The starting design was a 119-residue nanobody, modelled against a bacterial protein with a carboxymuconolactone decarboxylase-like domain, and it sat on a mostly helical patch of that target.

Target sequence: MGGQAVMEKLYGKEYADTVIKRLNDLNPEFARIALEIGYDQFWARSVLSTREKSLLTIAALIAQGREEQTKIHMRGFLESGGKLIELEEALLHLIVYCGFPASMTAFTHLNAVKTDMGL

Starting nanobody: QVKLEESGGGLVQAGRSLRLSCAASEHLLRFWLIGWFRQAPGKERESVAVILTLDNYASYADSVKGRFTISRDNAKKTLYLQMNSLKPEDTAVYYCAALRRRRDDKFSWGQGTQVTVSS

Here is the predicted structure of the unmutated complex.
């Protein structure tokens, strides 16, 4: 299964096609690596569910302070069947490992995502 | 229920410009993707221009690049399409469409606005 096919399964064809154009506009080699390694080799792996991989990704992005990417992945988690309370518990857990300021900021991002989704 | 309402279509001479508007019933950040599609008589509906709402990337069909510009006003919940240097082949019904959930490409569609470009 190629990286484009993995993205289409995760995101649908139209959104996936647009993201691929976005990645190529940034840099064609970056796009190649994202598709062939990121999607084809890692998001396609099955020992962790897509949901579990999403939580790991969100935690890493929170620790790095990546607002835009954190919000995108929080929304993706909730849309794919993740529960709001599971995400809230993850953010509480991160207090111990990322500190109160990072977790406070992450809750601010989650509240924005909730508003955008109409939750 | 998402409602999308197009306006700004009409009859215009080749080489002239039109600006289409799409009023959404919800904040545009509730959508993963929003954009303009068109369907000419006897042809399949095609993507014209789309925005990834969360990172503002805009993608265009090759046939309209450099002539059309997609933009939005989040405060007004309005999407725009500026169509410059119009050609007879741009004649079509133009639809505003938005993707609230990524999987299965389940778009919400407006009713469409006719654009007719005379020679």
């Amino acid at each position: 299964m190629g990286g484009q096919a993995v993205m289409e399964k995760l995101y649908g064809k139209e959104y996936a096609d647009t993201v691929i154009k976005r990645l190529n506009d940034l840099n064609p080699e970056f796009a190649r690596i994202a598709l062939e390694i990121g999607y084809d080799q890692f998001w396609a792996r099955s020992v962790l569910s897509t949901r579990e991989k999403s939580l790991l990704t969100i935690a890493a992005l929170i620790a790095q302070g990546r607002e835009e990417q954190t919000k995108i992945h929080m929304r993706g988690f909730l849309e794919s069947g993740g529960k709001l309370i599971e995400l809230e518990e993850a953010l509480l857990h991160l207090i111990v490992y990322c500190g109160f300021p990072a977790s406070m900021t992450a809750f601010t991002h989650l509240n924005a995502v909730k508003t955008d989704m109409g939750l | 229920q998402v409602k999308l309402e197009e306006s700004g279509g009409g009859l215009v001479q080749a080489g002239r410009s039109l600006r289409l508007s799409c009023a959404a019933s919800e904040h545009l950040l509730r959508f993963w993707l929003i954009g303009w599609f068109r369907q000419a008589p006897g042809k399949e509906r095609e993507s014209v221009a789309v925005i990834l709402t969360l990172d503002n990337y805009a993608s265009y069909a090759d046939s309209v690049k450099g002539r059309f510009t997609i933009s939005r006003d989040n405060a007004k919940k309005t999407l725009y399409l500026q169509m410059n240097s119009l050609k007879p082949e741009d004649t079509a019904v133009y639809y505003c469409a938005a993707l609230r959930r990524r999987r299965d490409d389940k778009f919400s569609w407006g009713q469409g606005t006719q654009v007719t470009v005379s020679s």

Residues are numbered sequentially along each chain, without an antibody scheme. In the nanobody's CDR1 loop, W32 lay against the target's Y15, I72, R75, G76 and E79. CDR2 covered the target's helix from Y15 to D25, while CDR3 reached its Y11, E14 and E79. Plausible as they may look, all the structures and binding effects here were computed, never measured. Each mutant was compared with the baseline, meaning the best design so far.

The first mutant was L29V/R30K/R102K. The nanobody's L29 and R30 had made backbone hydrogen bonds to the target's R75, while R102 lay against the target's Y11 and Y15 and made a backbone hydrogen bond to E79. The changes were predicted to hurt binding badly, and the model found no reliable placement for the nanobody. Lysine keeps arginine's charge but lacks its flat guanidinium group, which may matter beside tyrosines, though no single change could be blamed.

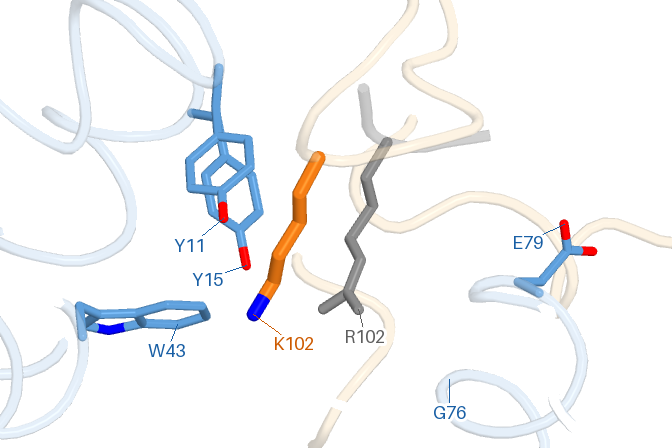
R102K near the target's Y11, Y15 and E79, with the old side chain in gray, the new one in orange and target residues in blue. Throughout, dashed lines are the polar contacts of just the one model drawn; the description keeps to bonds found in a majority of the models.

D55E lengthened a CDR2 side chain that formed a salt bridge with the target's R22. Predicted binding after D55E was stronger. E55 kept the bridge and also packed against the target's R22 and I72, and the framework's S47 gained a hydrogen bond to the target's E14. The extra methylene probably added reach and contact surface without sacrificing charge. This became the baseline.

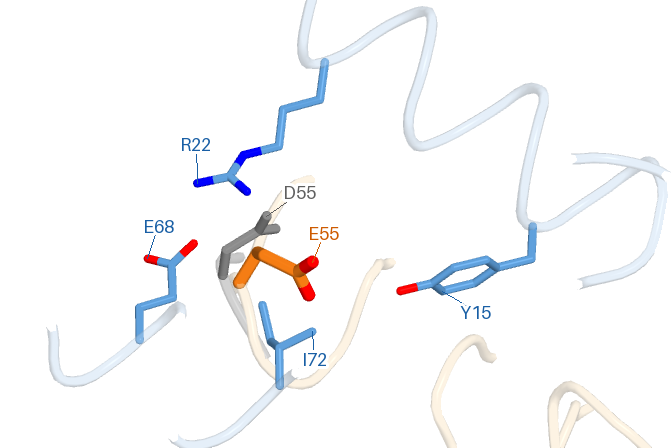
D55E with the target's Y15, R22, E68 and I72.

R103K/K106Y altered CDR3, where R103 rested on the target's S80 and K106 had no lasting contact. Under these changes, the modelled interface became neither stronger nor weaker. K103 only grazed the target's K9, Y11 and E79, Y106 found no steady partner, and some contacts elsewhere lapsed, including the S47 hydrogen bond. The baseline stood.

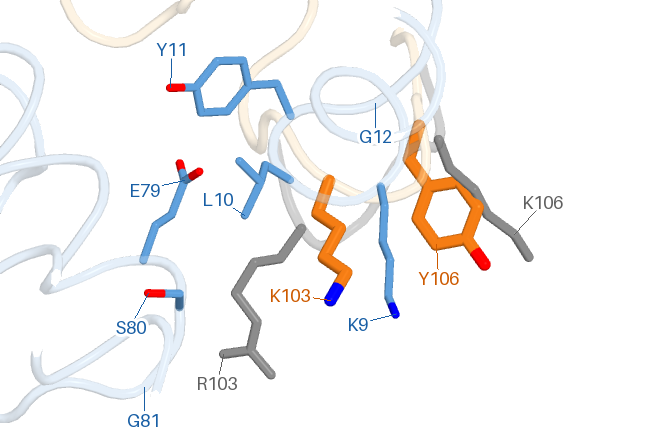
R103K/K106Y with the target's K9 to G12 and E79 to G81.

In L33E/D104S/D105G, the outgoing L33 had packed on the target's E14 and Y15, D105 had touched its G12, and D104 had no regular partner. This mutant was predicted to bind far less tightly than the baseline and had no dependable pose. Putting a negative charge beside the target's E14 was a plausible cause, although the other changes may have contributed.

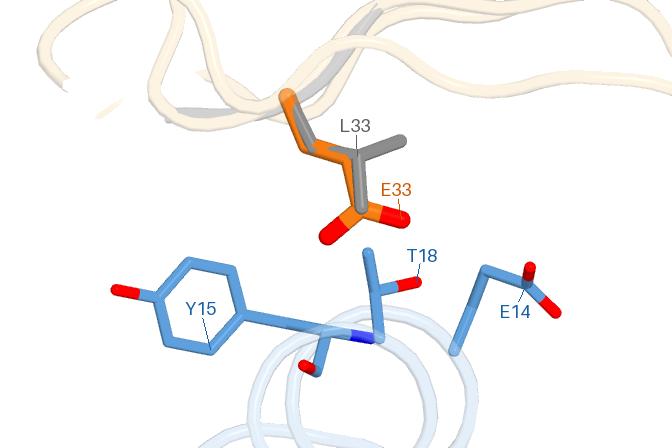
L33E, overlaid on the earlier design's pose, with the target's E14, Y15 and T18.

Next came R30Y/Y57T. R30 held the target's R75 through a backbone hydrogen bond, while Y57 lay across the target's T18, R22 and D25 and hydrogen-bonded to D25. The computed interaction suffered greatly, and the binding position became uncertain. Threonine has a hydroxyl but is probably too short to cover that stretch of helix. Its effect could not be separated from that of R30Y.

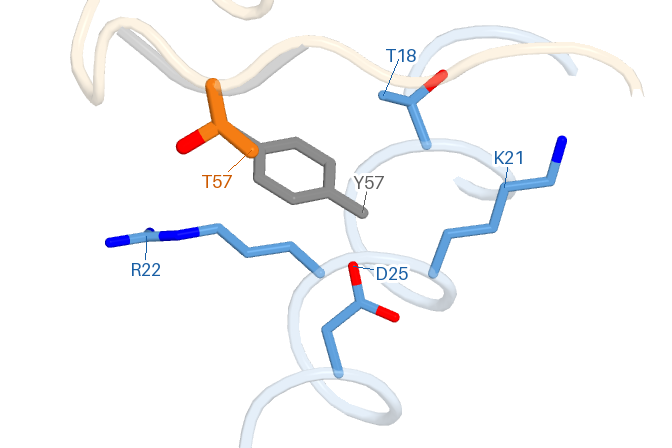
Y57T, overlaid on the earlier design's pose, with the target's T18, K21, R22 and D25.

R30K/F31P/R103S replaced R30, with its backbone bond to the target's R75, along with F31, which skimmed R75, and R103, which rested on the target's S80. The changes were about neutral for predicted binding. K30 kept the bond and reached the target's D116, P31 still skimmed R75, and S103 brushed the target's L10. The nanobody's L29 lost its backbone bond to R75 as R100 gained one. These positions seemed tolerant, but the baseline did not move.

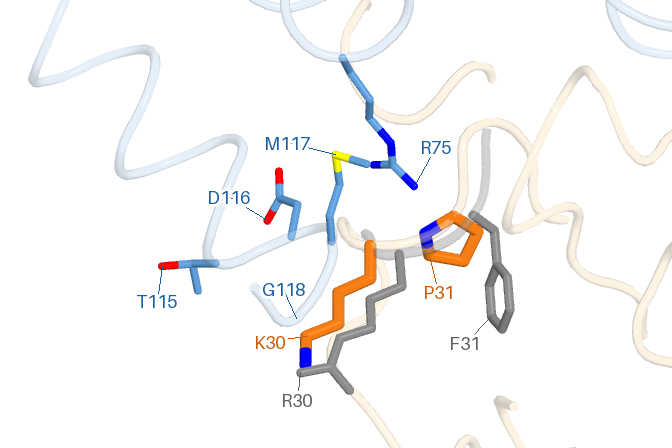
R30K/F31P with the target's R75 and T115 to G118.

L33M/R103K/K106Y combined the earlier CDR3 pair with a change at L33, which packed on the target's E14 and Y15. R103 again started on the target's S80, and K106 without a partner. Predicted binding was stronger, and all three changes were carried forward. M33 kept leucine's partners, K103 hydrogen-bonded to the backbone of the target's K9 and packed on L10, and Y106 stayed free. Since the pair alone had been neutral, L33M made the difference in this setting. Flexible methionine may have fitted better, though the contacts did not show how.

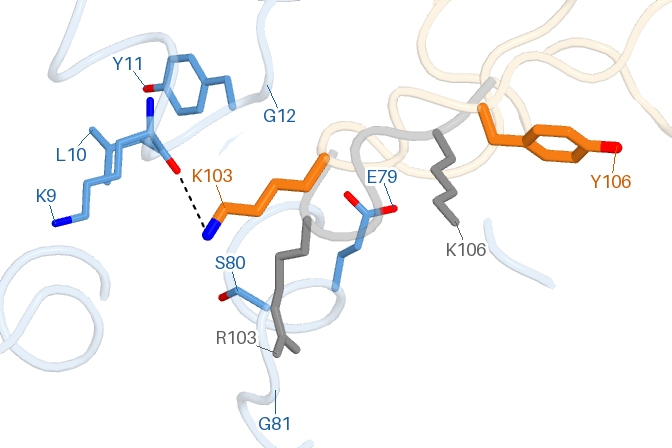
R103K/K106Y with the target's K9 to G12 and E79 to G81.

W32F swapped out the tryptophan that packed against the target's Y15, R75, G76 and E79 and hydrogen-bonded to E79. Under W32F, the modelled interface became much weaker. F32 still touched Y15, R75 and E79, but lost both G76 and the hydrogen bond. Phenylalanine is smaller and has no ring NH, so this site probably rewarded tryptophan's breadth, its hydrogen-bond donor, or both.

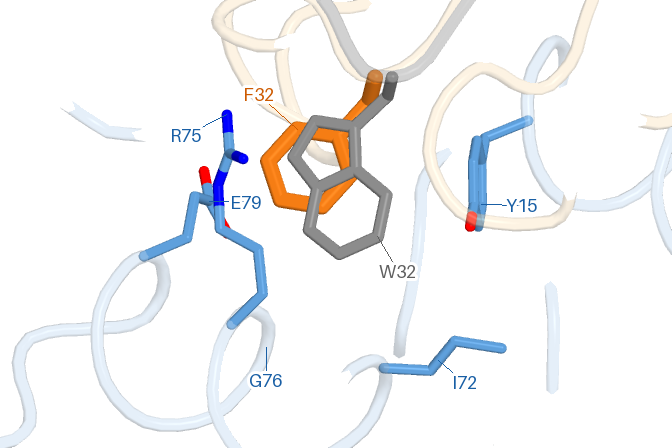
W32F with the target's Y15, I72, R75, G76 and E79.

F31E/E55Q/K103Q touched all three loops. F31 had grazed the target's R75, E55 had packed on its R22 and I72 and by now hydrogen-bonded to its Y15, and K103 had engaged its K9 and L10. The mutant was expected to bind much less tightly than the baseline, with no trustworthy pose. Removing the negative charge beside R22 may have hurt, but so might the other changes.

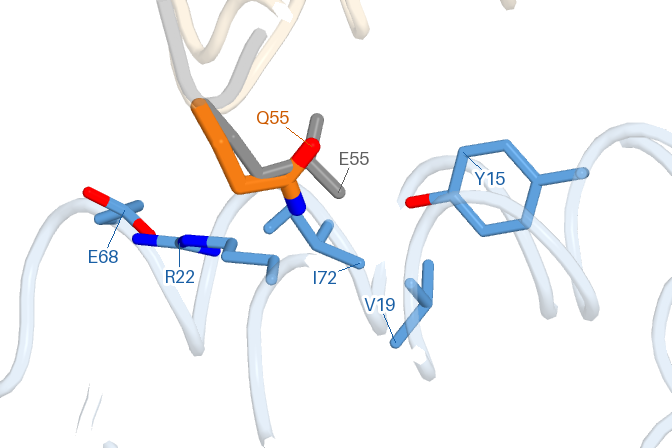
E55Q, overlaid on the earlier design's pose, with the target's Y15, V19, R22, E68 and I72.

In D105G/F107K, the outgoing D105 just brushed the target's K13, and F107 packed on its E14. The predicted interaction benefited, making this the new baseline. G105 barely reached E14 and K107 had no steady contact. The gains appeared elsewhere: the nanobody's L52 packed on the target's R22, and E55 regained its R22 salt bridge and touched the target's E68, while giving up Y15. Trading an acid for a base near E14 may have improved the electrostatics, or glycine may have let the loop settle.

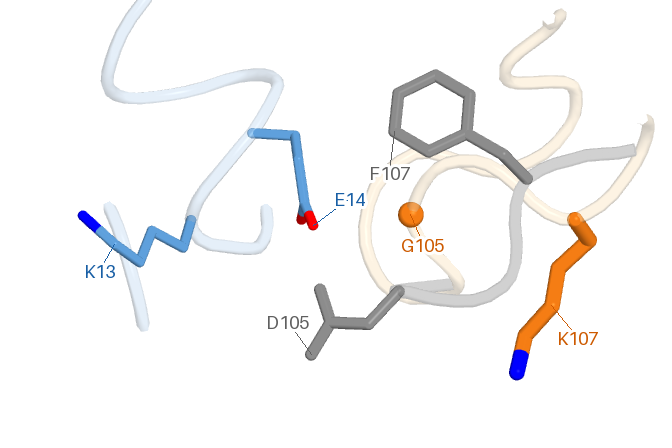
D105G/F107K with the target's K13 and E14.

E55F/S59N returned to CDR2, where E55 formed that salt bridge and packed on the target's R22, E68 and I72, and S59 lightly touched its T18 and K21. The changes were predicted to hurt binding. F55 kept the same packing partners but could not form the bridge, and N59 only brushed the target's K21 and D25. The lost charge pair was the likelier cause, suggesting that bulk could not replace it.

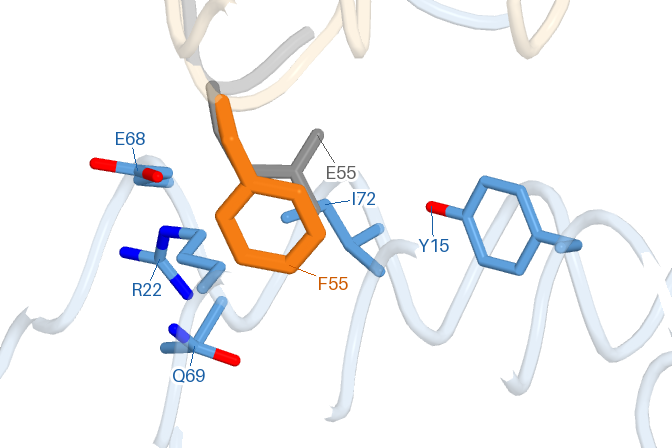
E55F with the target's Y15, R22, E68, Q69 and I72.

In L29G/R30K/K103G, the outgoing L29 and R30 made backbone bonds to the target's R75, and L29 packed on its D116. K103 bonded to the target's K9 backbone and lay on L10 and Y11. Computed binding was weaker. The R75 bonds survived, but G29 lost D116 and G103 merely grazed the target's Y11 and G12. As R30K had been tolerated before, the glycines were the suspects, probably removing packing and loosening the loops.

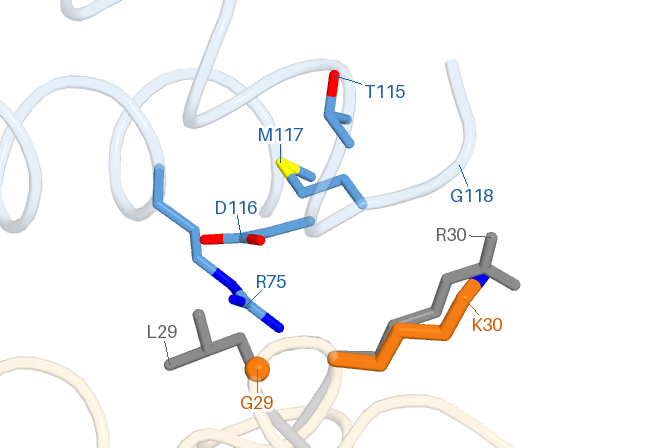
R30K/L29G with the target's R75 and T115 to G118.

Y57W/R102E replaced a tyrosine that packed on and hydrogen-bonded to the target's R22 and D25, and an arginine that lay on its Y11 and Y15 and now formed a salt bridge with E79. The modelled interface became far weaker, leaving no convincing pose. Glutamate could have repelled E79, and tryptophan lacks the hydroxyl suited to D25. Either might have been enough.

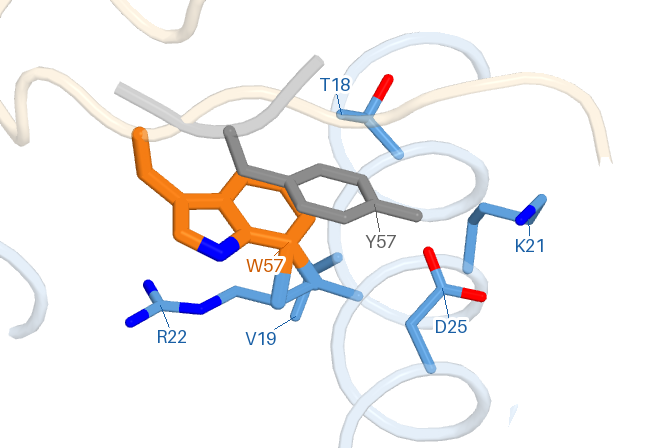
Y57W with the target's T18, V19, K21, R22 and D25.

R30K/W32V/R102F altered R30, backbone-bonded to the target's R75, and both W32 and R102, which shared the target's Y15 and E79. This mutant was predicted to bind less tightly than the baseline. V32 kept only Y15 and R75. F102 lost the salt bridge but spread over the target's Y11, Y15, R75, G76 and E79, while K30 gained contacts with its T115 and D116. The new ring may have partly filled the space left by tryptophan, which could explain a milder loss than with W32F.

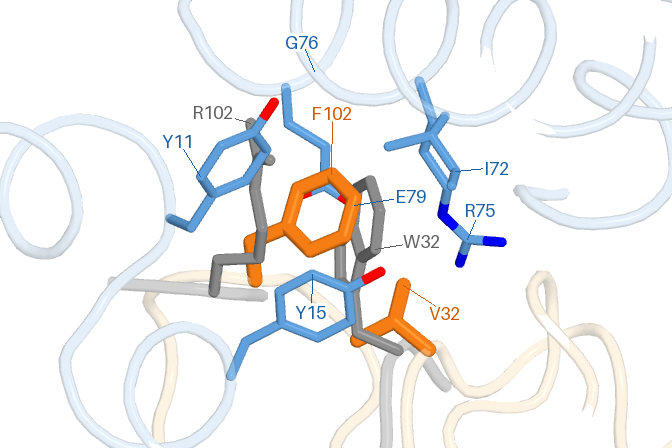
R102F/W32V with the target's Y11, Y15, I72, R75, G76 and E79.

R30D/W32R/K103L changed R30 beside the target's R75, W32 between its Y15 and E79, and K103 along its K9 to Y11. The predicted interaction suffered severely, and the nanobody could not be placed with confidence. Arginine may have been a poor substitute for tryptophan's ring so close to the positive R75, but the three effects could not be untangled.

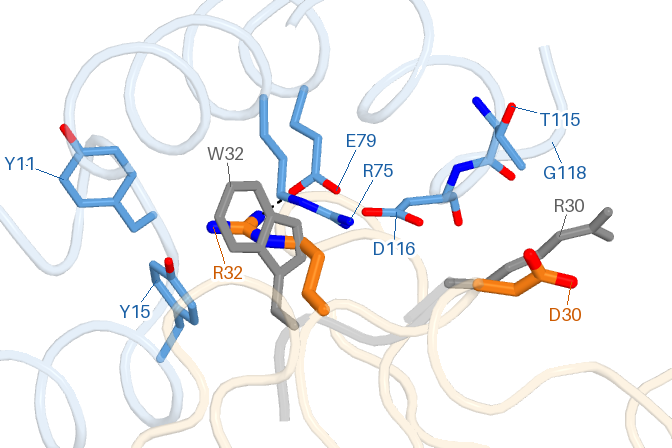
W32R/R30D with the target's Y11, Y15, R75, E79 and D116.

K103R restored the original residue where lysine had bonded to the target's K9 backbone and packed on L10 and Y11. The change was roughly neutral for computed binding. R103 kept the packing without the hydrogen bond, suggesting that the bond counted for little. Lysine stayed.

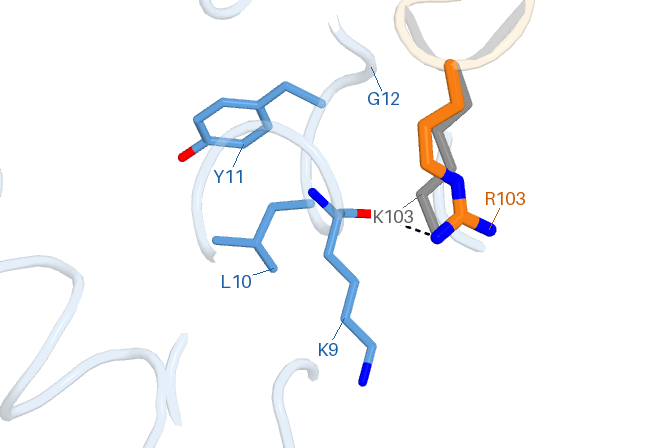
K103R with the target's K9, L10, Y11 and G12.

In L54I/R100G, the outgoing L54 packed on the target's I72, and R100 only skimmed its R75 and E79. Predicted binding was about the same. I54 kept the hydrophobic contact and G100 remained marginal, so little of importance seemed to have been exchanged. Neither change was kept.

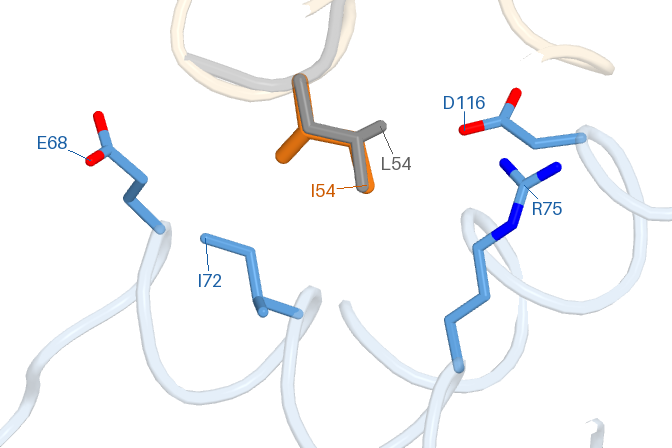
L54I with the target's E68, I72, R75 and D116.

The best design overall was therefore L33M/D55E/R103K/D105G/K106Y/F107K. It was predicted to bind far better than the start, with a confidently modelled interface in which Y106 had come to rest on the target's E14.

Final nanobody: QVKLEESGGGLVQAGRSLRLSCAASEHLLRFWMIGWFRQAPGKERESVAVILTLENYASYADSVKGRFTISRDNAKKTLYLQMNSLKPEDTAVYYCAALRRRKDGYKSWGQGTQVTVSS

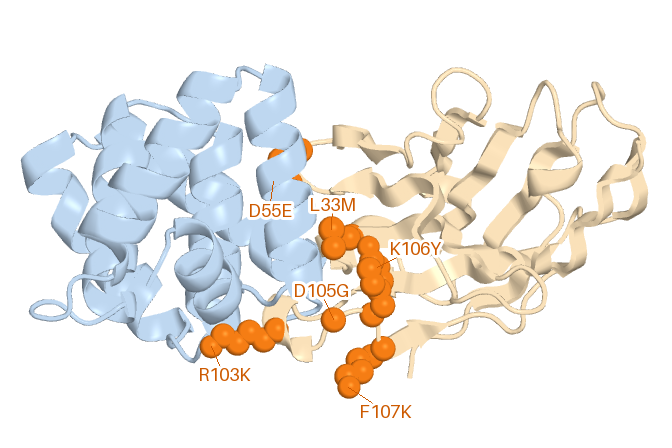
The final complex, with the target in pale blue, the nanobody in pale orange and the side chains that differ from the start as orange spheres.

For this target, the predictions favored tryptophan at nanobody position 32, lying between the target's Y15, R75 and G76 and donating a hydrogen bond to E79. They also favored glutamate at 55 to pair with the target's R22, and methionine at 33 against its E14 and Y15. Y57 along the target's R22 and D25, and R102 beside its Y11, Y15 and E79, also looked worth keeping, although they were only ever changed in combination. Hydrophobic side chains at 52 and 54 covered the target's V19 and I72, and the backbone at 29 and 30 held its R75.

There was more freedom at nanobody positions 31 and 100, lysine or arginine served at 30 and 103, and G105 with K107 was favored as a pair. The clearest thing to avoid was replacing W32. On less direct evidence, the predictions also argued against removing the charge at 55, placing acids at 33 or 102 near the target's own glutamates, and cutting both 29 and 103 down to glycine.